A binder for this site on Prp, a ribosomal processing cysteine protease from Lachnospiraceae, has to fit two kinds of surface at once. One is a helical face where aliphatic and aromatic side chains lie among polar ones. The other is a junction of helix, strands and loops, where backbone groups offer hydrogen bonds.

The target sequence is: MIVVTYEKSRESCSLRVEGHAGYAARGSDIVCAAASILFYTLANHLSARKEAEAQVTKRNGDAFLTAKGEEAEKDLALILTGFFLLQESYPEYVRVQKSPITP

The starting design, a minibinder of 76 residues, is: SSLFDLDDDEDIVNFVIDASEFLADLLKKKGGSKSVKKILKKVVDTLIEILDKASKKSGDAAESFKKGLKQFKDYL

The predicted pose of the binder on its target:
Amino acid sequence: MIVVTYEKSRESCSLRVEGHAGYAARGSDIVCAAASILFYTLANHLSARKEAEAQVTKRNGDAFLTAKGEEAEKDLALILTGFFLLQESYPEYVRVQKSPITP
Amino acid sequence: SSLFDLDDDEDIVNFVIDASEFLADLLKKKGGSKSVKKILKKVVDTLIEILDKASKKSGDAAESFKKGLKQFKDYL
Repeated sequence: MIVVTYEKSRESCSLRVEGHAGYAARGSDIVCAAASILFYTLANHLSARKEAEAQVTKRNGDAFLTAKGEEAEKDLALILTGFFLLQESYPEYVRVQKSPITP
Repeated sequence: SSLFDLDDDEDIVNFVIDASEFLADLLKKKGGSKSVKKILKKVVDTLIEILDKASKKSGDAAESFKKGLKQFKDYL
């Protein structure tokens, strides 16, 4: 299962994409590809804007980004629509969840 | 191959094929939404960038996929 965890606050946001879909054989898993391209698209947009102060970490089966500012939150909101649609199409393979807020 | 496992040019082409299938499915199911069209356009731009970086010397396959992605974007 792919788990997508997001956080939005007034001045920052984060997105983590982790796991494996297990939808199809390696090299042909459309669900993994979809999750990866959604994350890459957000990471590219945030990294192109210096004011977003984007930090991106990627490794096999785990990707994480953080960014700052209202525009970064708008970019995340758009990409989250993509992840919610992915969950709707593949509910057994994708879960989108909000990160718990730390006090 | 697997989530974020893009180590060589052959893996990148397979990744673009799979991602394009996701785009086609999303367009078919939800293509009337302005938000969906925005997502599709941004994802297509990202896929073209990935192909450009991966295949400097390549590859009729890479150029064919870029042309197809550009036509798909124009159709949106």

All structures and outcomes here are computed predictions, untested by experiment. The binder meets the target with an N-terminal loop and two helices. Each trial mutates the parent sequence, meaning the best design so far, and its mutations are carried forward only if predicted binding improves.

Trial 1 makes D18E and K30E in binder helix 1. D18 rests against target S28, while K30 lies on target L85 and forms a salt bridge with E88. The pair greatly impairs predicted binding, and no reliable bound structure emerges. Reversing the charge beside target E88 probably turns attraction into repulsion, although D18E may contribute.

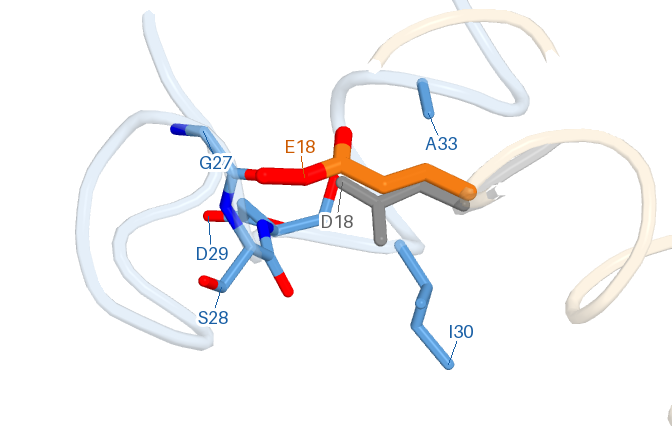
D18E is shown near target S28, D29 and I30, with the old side chain gray, the new one orange and target residues blue. Each close-up shows one of several predicted models, with close polar atoms joined by dashes; a bond that most other predictions lack is treated as absent in the text.

Trial 2 makes V43L and L47A in helix 2, where both original residues touch target I37 and V43 also touches T41. Adding these mutations should make binding much weaker. The variant cannot be placed on the target with confidence. Alanine plausibly leaves target I37 poorly covered, but the two changes are not tested separately.

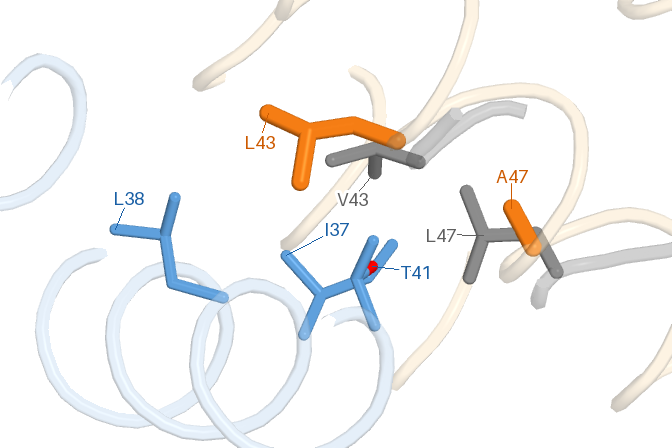
V43L and L47A are shown with target I37, L38 and T41.

Trial 3 combines F15W and K42E. F15, in helix 1, lies against target A33, S36, I37 and Y40; K42, in helix 2, against target H45 and L78. Introduced together, they give a lower predicted affinity. Tryptophan keeps the same partners, while glutamate hydrogen-bonds to target H45 and leaves L78. The lost packing or the bulk of the indole could be responsible.

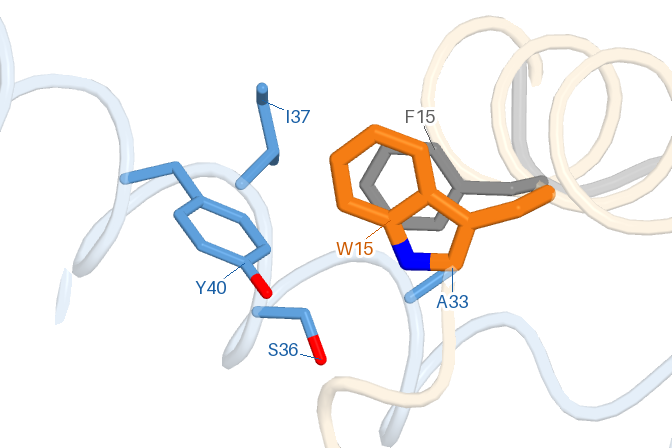
F15W is shown with target A33, S36, I37 and Y40.

Trial 4 makes L3Q and I39T. In the binder's loop, L3 nestles among target V17, E18, C32, A35, S36 and G61, sharing a backbone hydrogen bond with G61. I39, in helix 2, meets target L78 and T81. Against the parent sequence, the variant ranks far lower for predicted binding. Its placement is uncertain, possibly because both mutations put polar groups where hydrocarbon was buried.

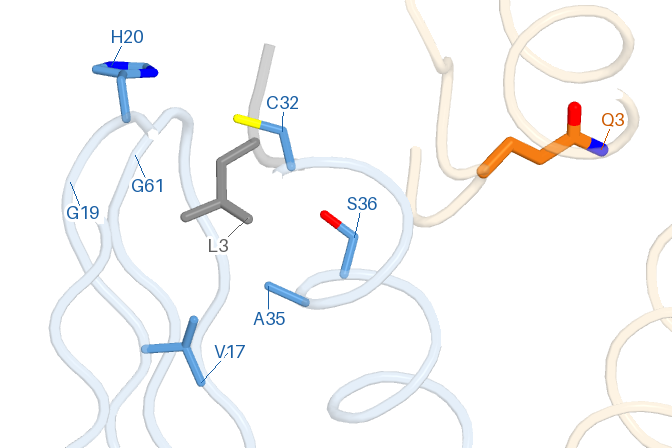
L3Q is overlaid on the parent's pose, near target V17, C32, A35 and G61.

Trial 5 pairs S1T with T46Y. The binder's terminal S1 grazes target R26, G27 and D29. T46, in helix 2, contacts target I37, Y40 and T41, hydrogen-bonding to the last. As far as binding goes, the pair is predicted to be detrimental. The new threonine settles against target R26, and the tyrosine reaches target N44 but lacks the bond to T41, which may be worth more than the added surface.

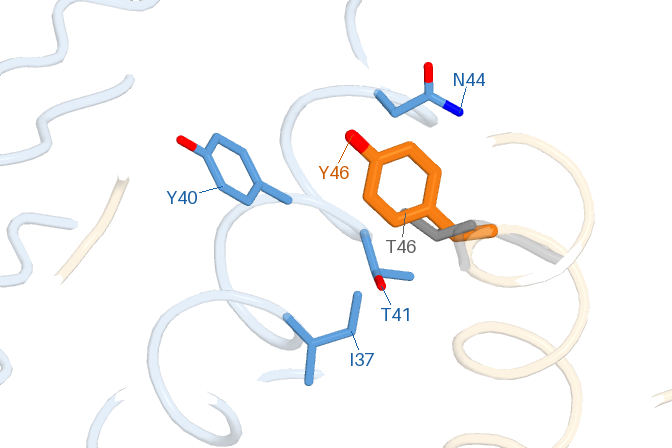
T46Y is shown with target I37, Y40, T41 and N44.

Trial 6 makes L3E and F22M. L3 occupies the pocket by target V17 and A35, and F22, in helix 1, covers target I30, A34, L38 and L86. Carrying both, the binder is expected to bind far less well than the parent sequence. No dependable complex results. Burying a carboxylate is probably costly, and methionine may not replace the broad face of a ring.

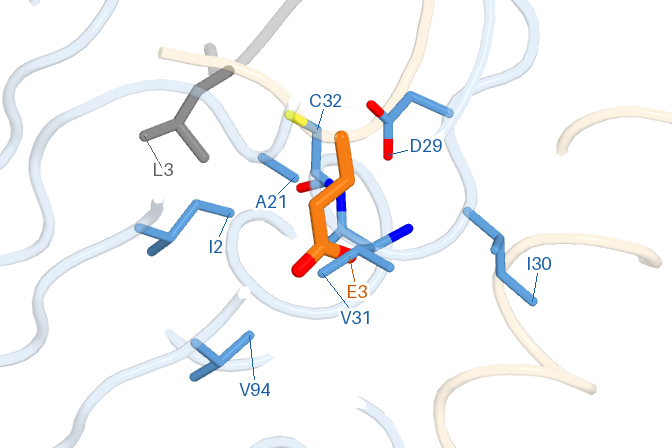
L3E is overlaid on the parent's pose, with target I2, A21, V31 and C32.

Trial 7 makes I39E and K42H in helix 2. Both original residues lean on target L78, with I39 also on T81 and K42 on H45. The combination severely impairs modelled binding and leaves the new contacts undefined. A charge pressed against the target's leucine is a likely cause.

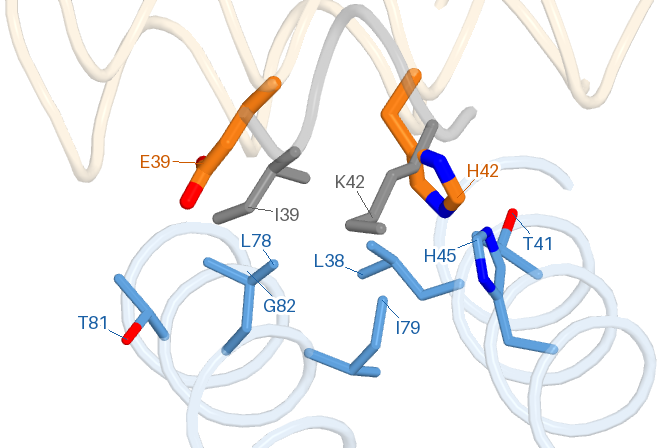
I39E and K42H are overlaid on the parent's pose, near target H45, L78 and T81.

Trial 8 combines V36N and K42Y on the same helix. V36 only brushes target L85, while K42 lies along target H45 and L78. Adding the pair should weaken binding greatly. There is no trustworthy bound structure, so contacts cannot explain the loss, though asparagine is generally a poor helix former.

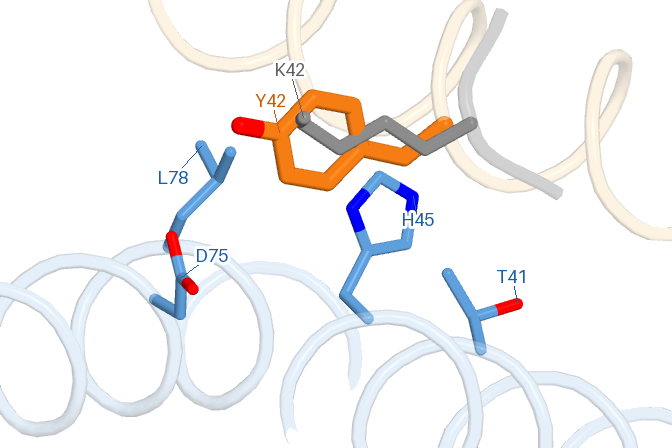
K42Y is shown with target T41, H45, D75 and L78.

Trial 9 makes L3P and V36D, replacing the leucine whose backbone pairs with target G61 and the valine at the edge of target L85. The computed affinity is badly compromised, with no convincing docked arrangement. Proline has no amide hydrogen and restricts the backbone, so it may disrupt that pairing; aspartate may also sit poorly near a leucine.

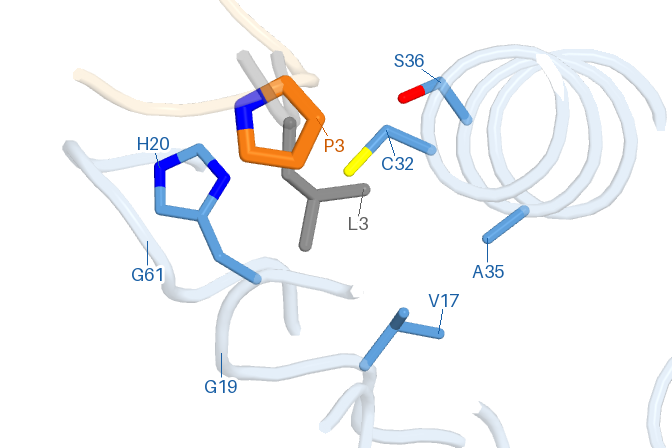
L3P is shown with target V17, G19, C32 and G61.

Trial 10 makes L6E and F22Y. L6, in the binder's loop, touches target Y40, and F22 sits among target I30, A34, L38 and L86. Compared with the parent sequence, this variant ranks much lower for predicted binding, and its position is unresolved. Both mutations bring oxygen into largely nonpolar contacts, where shedding water may go uncompensated.

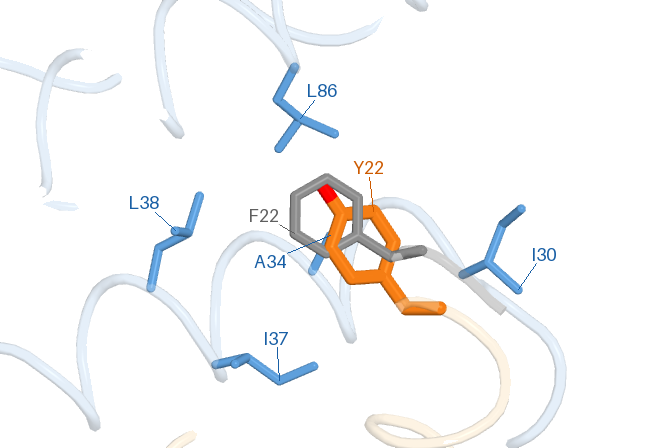
F22Y is shown with target I30, A34, L38 and L86.

Trial 11 makes F15L and F22L, exchanging the helix 1 rings that cover the target around I37 and A34, respectively. For binding, the change is predicted to be strongly detrimental. The complex is too uncertain to assign contacts. Since leucine is also nonpolar, size or shape probably matters at one or both positions.

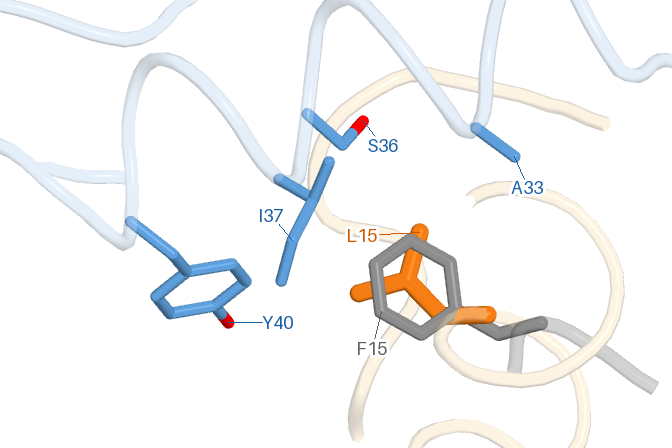
F15L is shown with target A33, S36, I37 and Y40.

Trial 12 makes K42Q and I50L in helix 2. K42 contacts target H45 and L78, while I50 skims target I37 and Y40. With these mutations, the binder falls far below the parent sequence in predicted binding. Leucine gains target Y40, but glutamine makes only glancing contacts, and binder L6, F22 and V43 lose target Y40, I30 and T41, respectively. The scattered losses suggest that the whole binder sits less snugly.

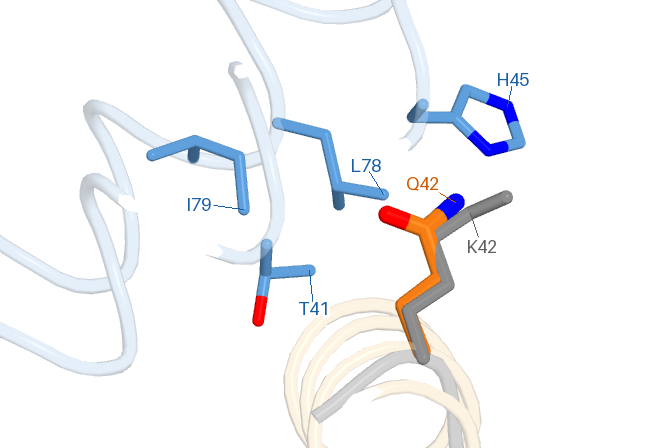
K42Q is shown with target T41, H45, L78 and I79.

Trial 13 combines S2F and I39L. S2, in the loop, hydrogen-bonds to target N60, and I39 touches target L78 and T81. The pair improves predicted binding and enters the parent sequence. Leucine keeps target L78 and trades T81 for I79, while phenylalanine merely grazes target S36. Binder I50 gains target Y40, which binder L6 loses, and binder F4 comes away from target S36. Leucine may fit its patch better, but these contacts do not clearly explain the gain.

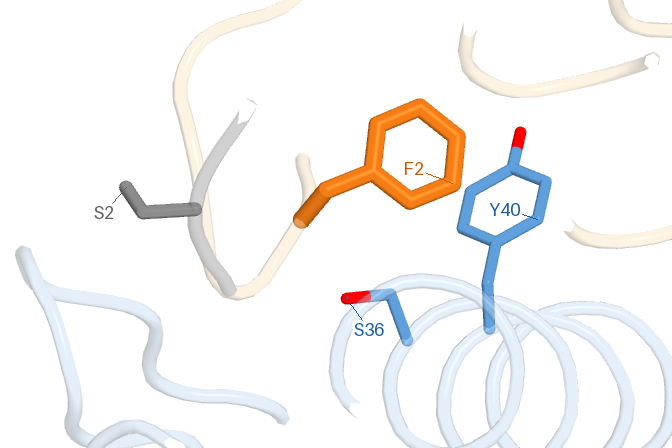
S2F is shown near target S36 and Y40, with the two binders superimposed.

Trial 14 makes F15L and K53W. F15 now touches target A33, S36 and I37, and K53, in helix 2, scarcely reaches target Y40. Adding these mutations should make binding weaker. Leucine retains only target A33, and tryptophan finds no lasting partner. A new salt bridge from binder D11 to target R26, and contact between binder N14 and target G27, apparently fail to offset the missing ring.

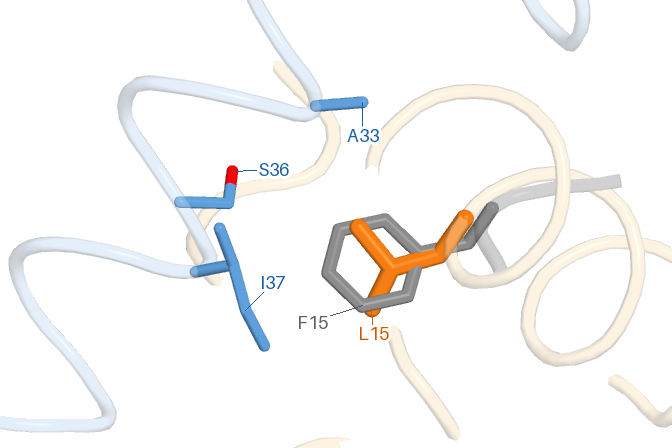
F15L is shown with target A33, S36 and I37.

Trial 15 makes F4Y and K42N. In this parent sequence the loop residue F4 has no persistent partner, and K42 still lies on target H45 and L78. Together the mutations give a higher predicted affinity, and both are kept. Tyrosine lies against target G27, C32, A33 and S36 and hydrogen-bonds to the backbone of D29, while its own backbone bonds to target S36 and Y40. Asparagine hydrogen-bonds to target H45. Binder F2 gains backbone bonds to target G19 and S36 and contact with D62, although binder I50 leaves target Y40. The tyrosine may anchor the whole loop, but its share cannot be separated from that of K42N.

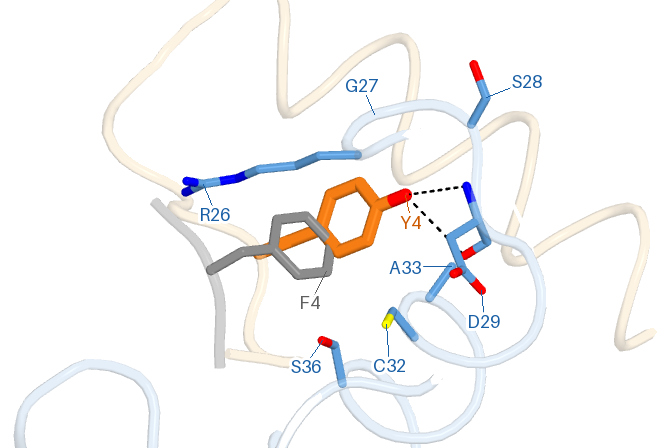
F4Y is shown with target G27, D29, C32, A33 and S36.

Trial 16 makes S35K and V43L in helix 2. S35 lies just within reach of target L78 and T81, and V43 now touches only target I37. Set against the parent sequence, the variant ranks higher for predicted binding and replaces it. Lysine rests on target T81, and leucine spans target I37, L38 and T41. Binder F15 regains target Y40, while binder D18, F22 and L39 lose target A33, L38 and I79, respectively. The longer side chains probably fill the interface better. V43L also appears in trial 2, which points to L47A as the liability there, although the background differs.

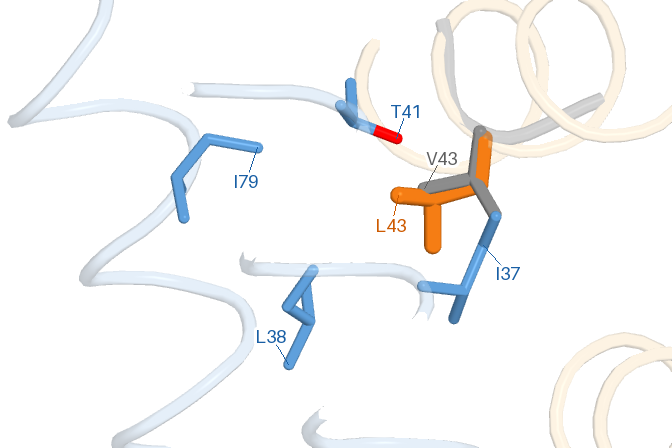
V43L is shown with target I37, L38, T41 and I79.

Trial 17 makes F2W and Y4W. F2 now fills a pocket lined by target I2, V17, C32, A35, F39 and A63, with backbone bonds to G19, S36 and G61; Y4 bonds to target D29. In binding terms, the pair is predicted to be highly detrimental. Binder W2 keeps part of the pocket and hydrogen-bonds to target G19 and H20, but binder W4 moves toward target F39, K58 and A63, and binder L3 loses its packing on target S36, K58 and G61. The larger rings seem to force the loop into a different arrangement.

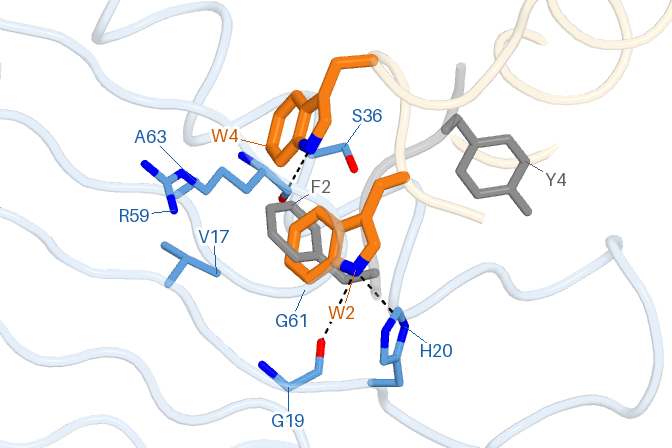
F2W and Y4W are shown near target V17, G19, H20 and A63, with the two binders superimposed.

Trial 18 makes L39M and L43M. L39 touches target L78, and L43 touches target I37, L38 and T41. Carrying both methionines, the binder is about unchanged in predicted binding, so the parent sequence stays. M43 keeps the same partners and M39 adds target L38, T81 and G82, but binder Y4, F22 and L26 lose packing on target S36, L86 and L85, respectively. Gains and losses plausibly cancel.

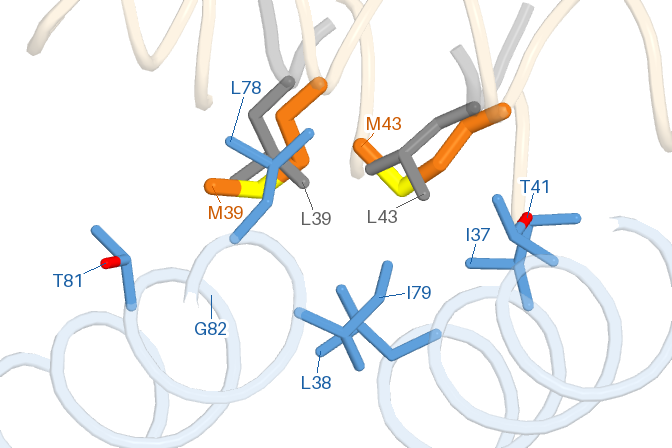
L39M and L43M are shown with target I37, L38, T41, L78 and T81.

Trial 19 makes N14L and F15Y in helix 1. N14 rests on target G27, and F15 on target A33, S36, I37 and Y40. The pair impairs predicted binding and is not kept. Leucine hardly reaches target G27, while tyrosine hydrogen-bonds to target S36 and the backbone of C32 but leaves I37 and Y40. Binder F2 also loses its backbone bond to target G19. Satisfying the hydroxyl may pull the ring off its nonpolar seat and disturb the loop.

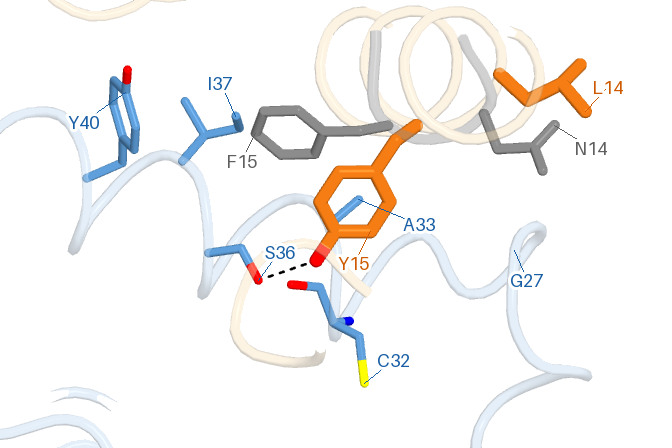
N14L and F15Y are shown with target G27, C32, S36, I37 and Y40.

The best design overall comes from trial 16 and carries S2F, F4Y, S35K, I39L, K42N and V43L. Its interface is modelled with confidence, and it ranks far above the start for predicted binding.

Its sequence is: SFLYDLDDDEDIVNFVIDASEFLADLLKKKGGSKKVKKLLKNLVDTLIEILDKASKKSGDAAESFKKGLKQFKDYL

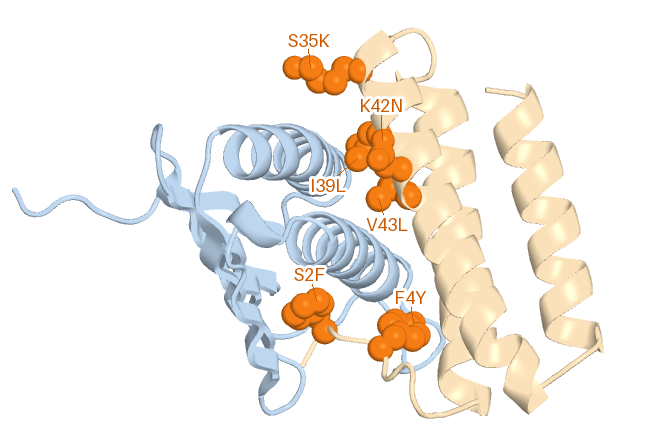
The whole final complex is shown with the target pale blue, the binder pale orange and side chains that differ from the start as orange spheres.

The predictions favor a binder that joins a hydrogen-bonded loop to a closely fitted, mostly nonpolar helical face. In the loop, they favor phenylalanine at position 2 for the pocket around target V17 and F39, leucine at 3 with its backbone paired to target G61, and tyrosine at 4 reaching the backbone of target D29. On helix 1, they favor phenylalanine at 15 and 22, and lysine at 30 opposite target E88. On helix 2, leucine or methionine suits 39 and 43, beside target L78 and I37, with leucine retained at 47. Small polar residues, asparagine at 42 and threonine at 46, supply hydrogen bonds to target H45 and T41, and lysine at 35 adds contact with target T81.

Because every trial changes two residues, these preferences are inferences. With that caution, the predictions argue against polar or charged side chains at binder positions 3, 6 and 39, proline at 3, paired tryptophans at 2 and 4, an acid at 30, a bulky ring at 46 and truncation at 47. They also disfavor every tested replacement of binder F15 or F22, whether smaller, larger or more polar.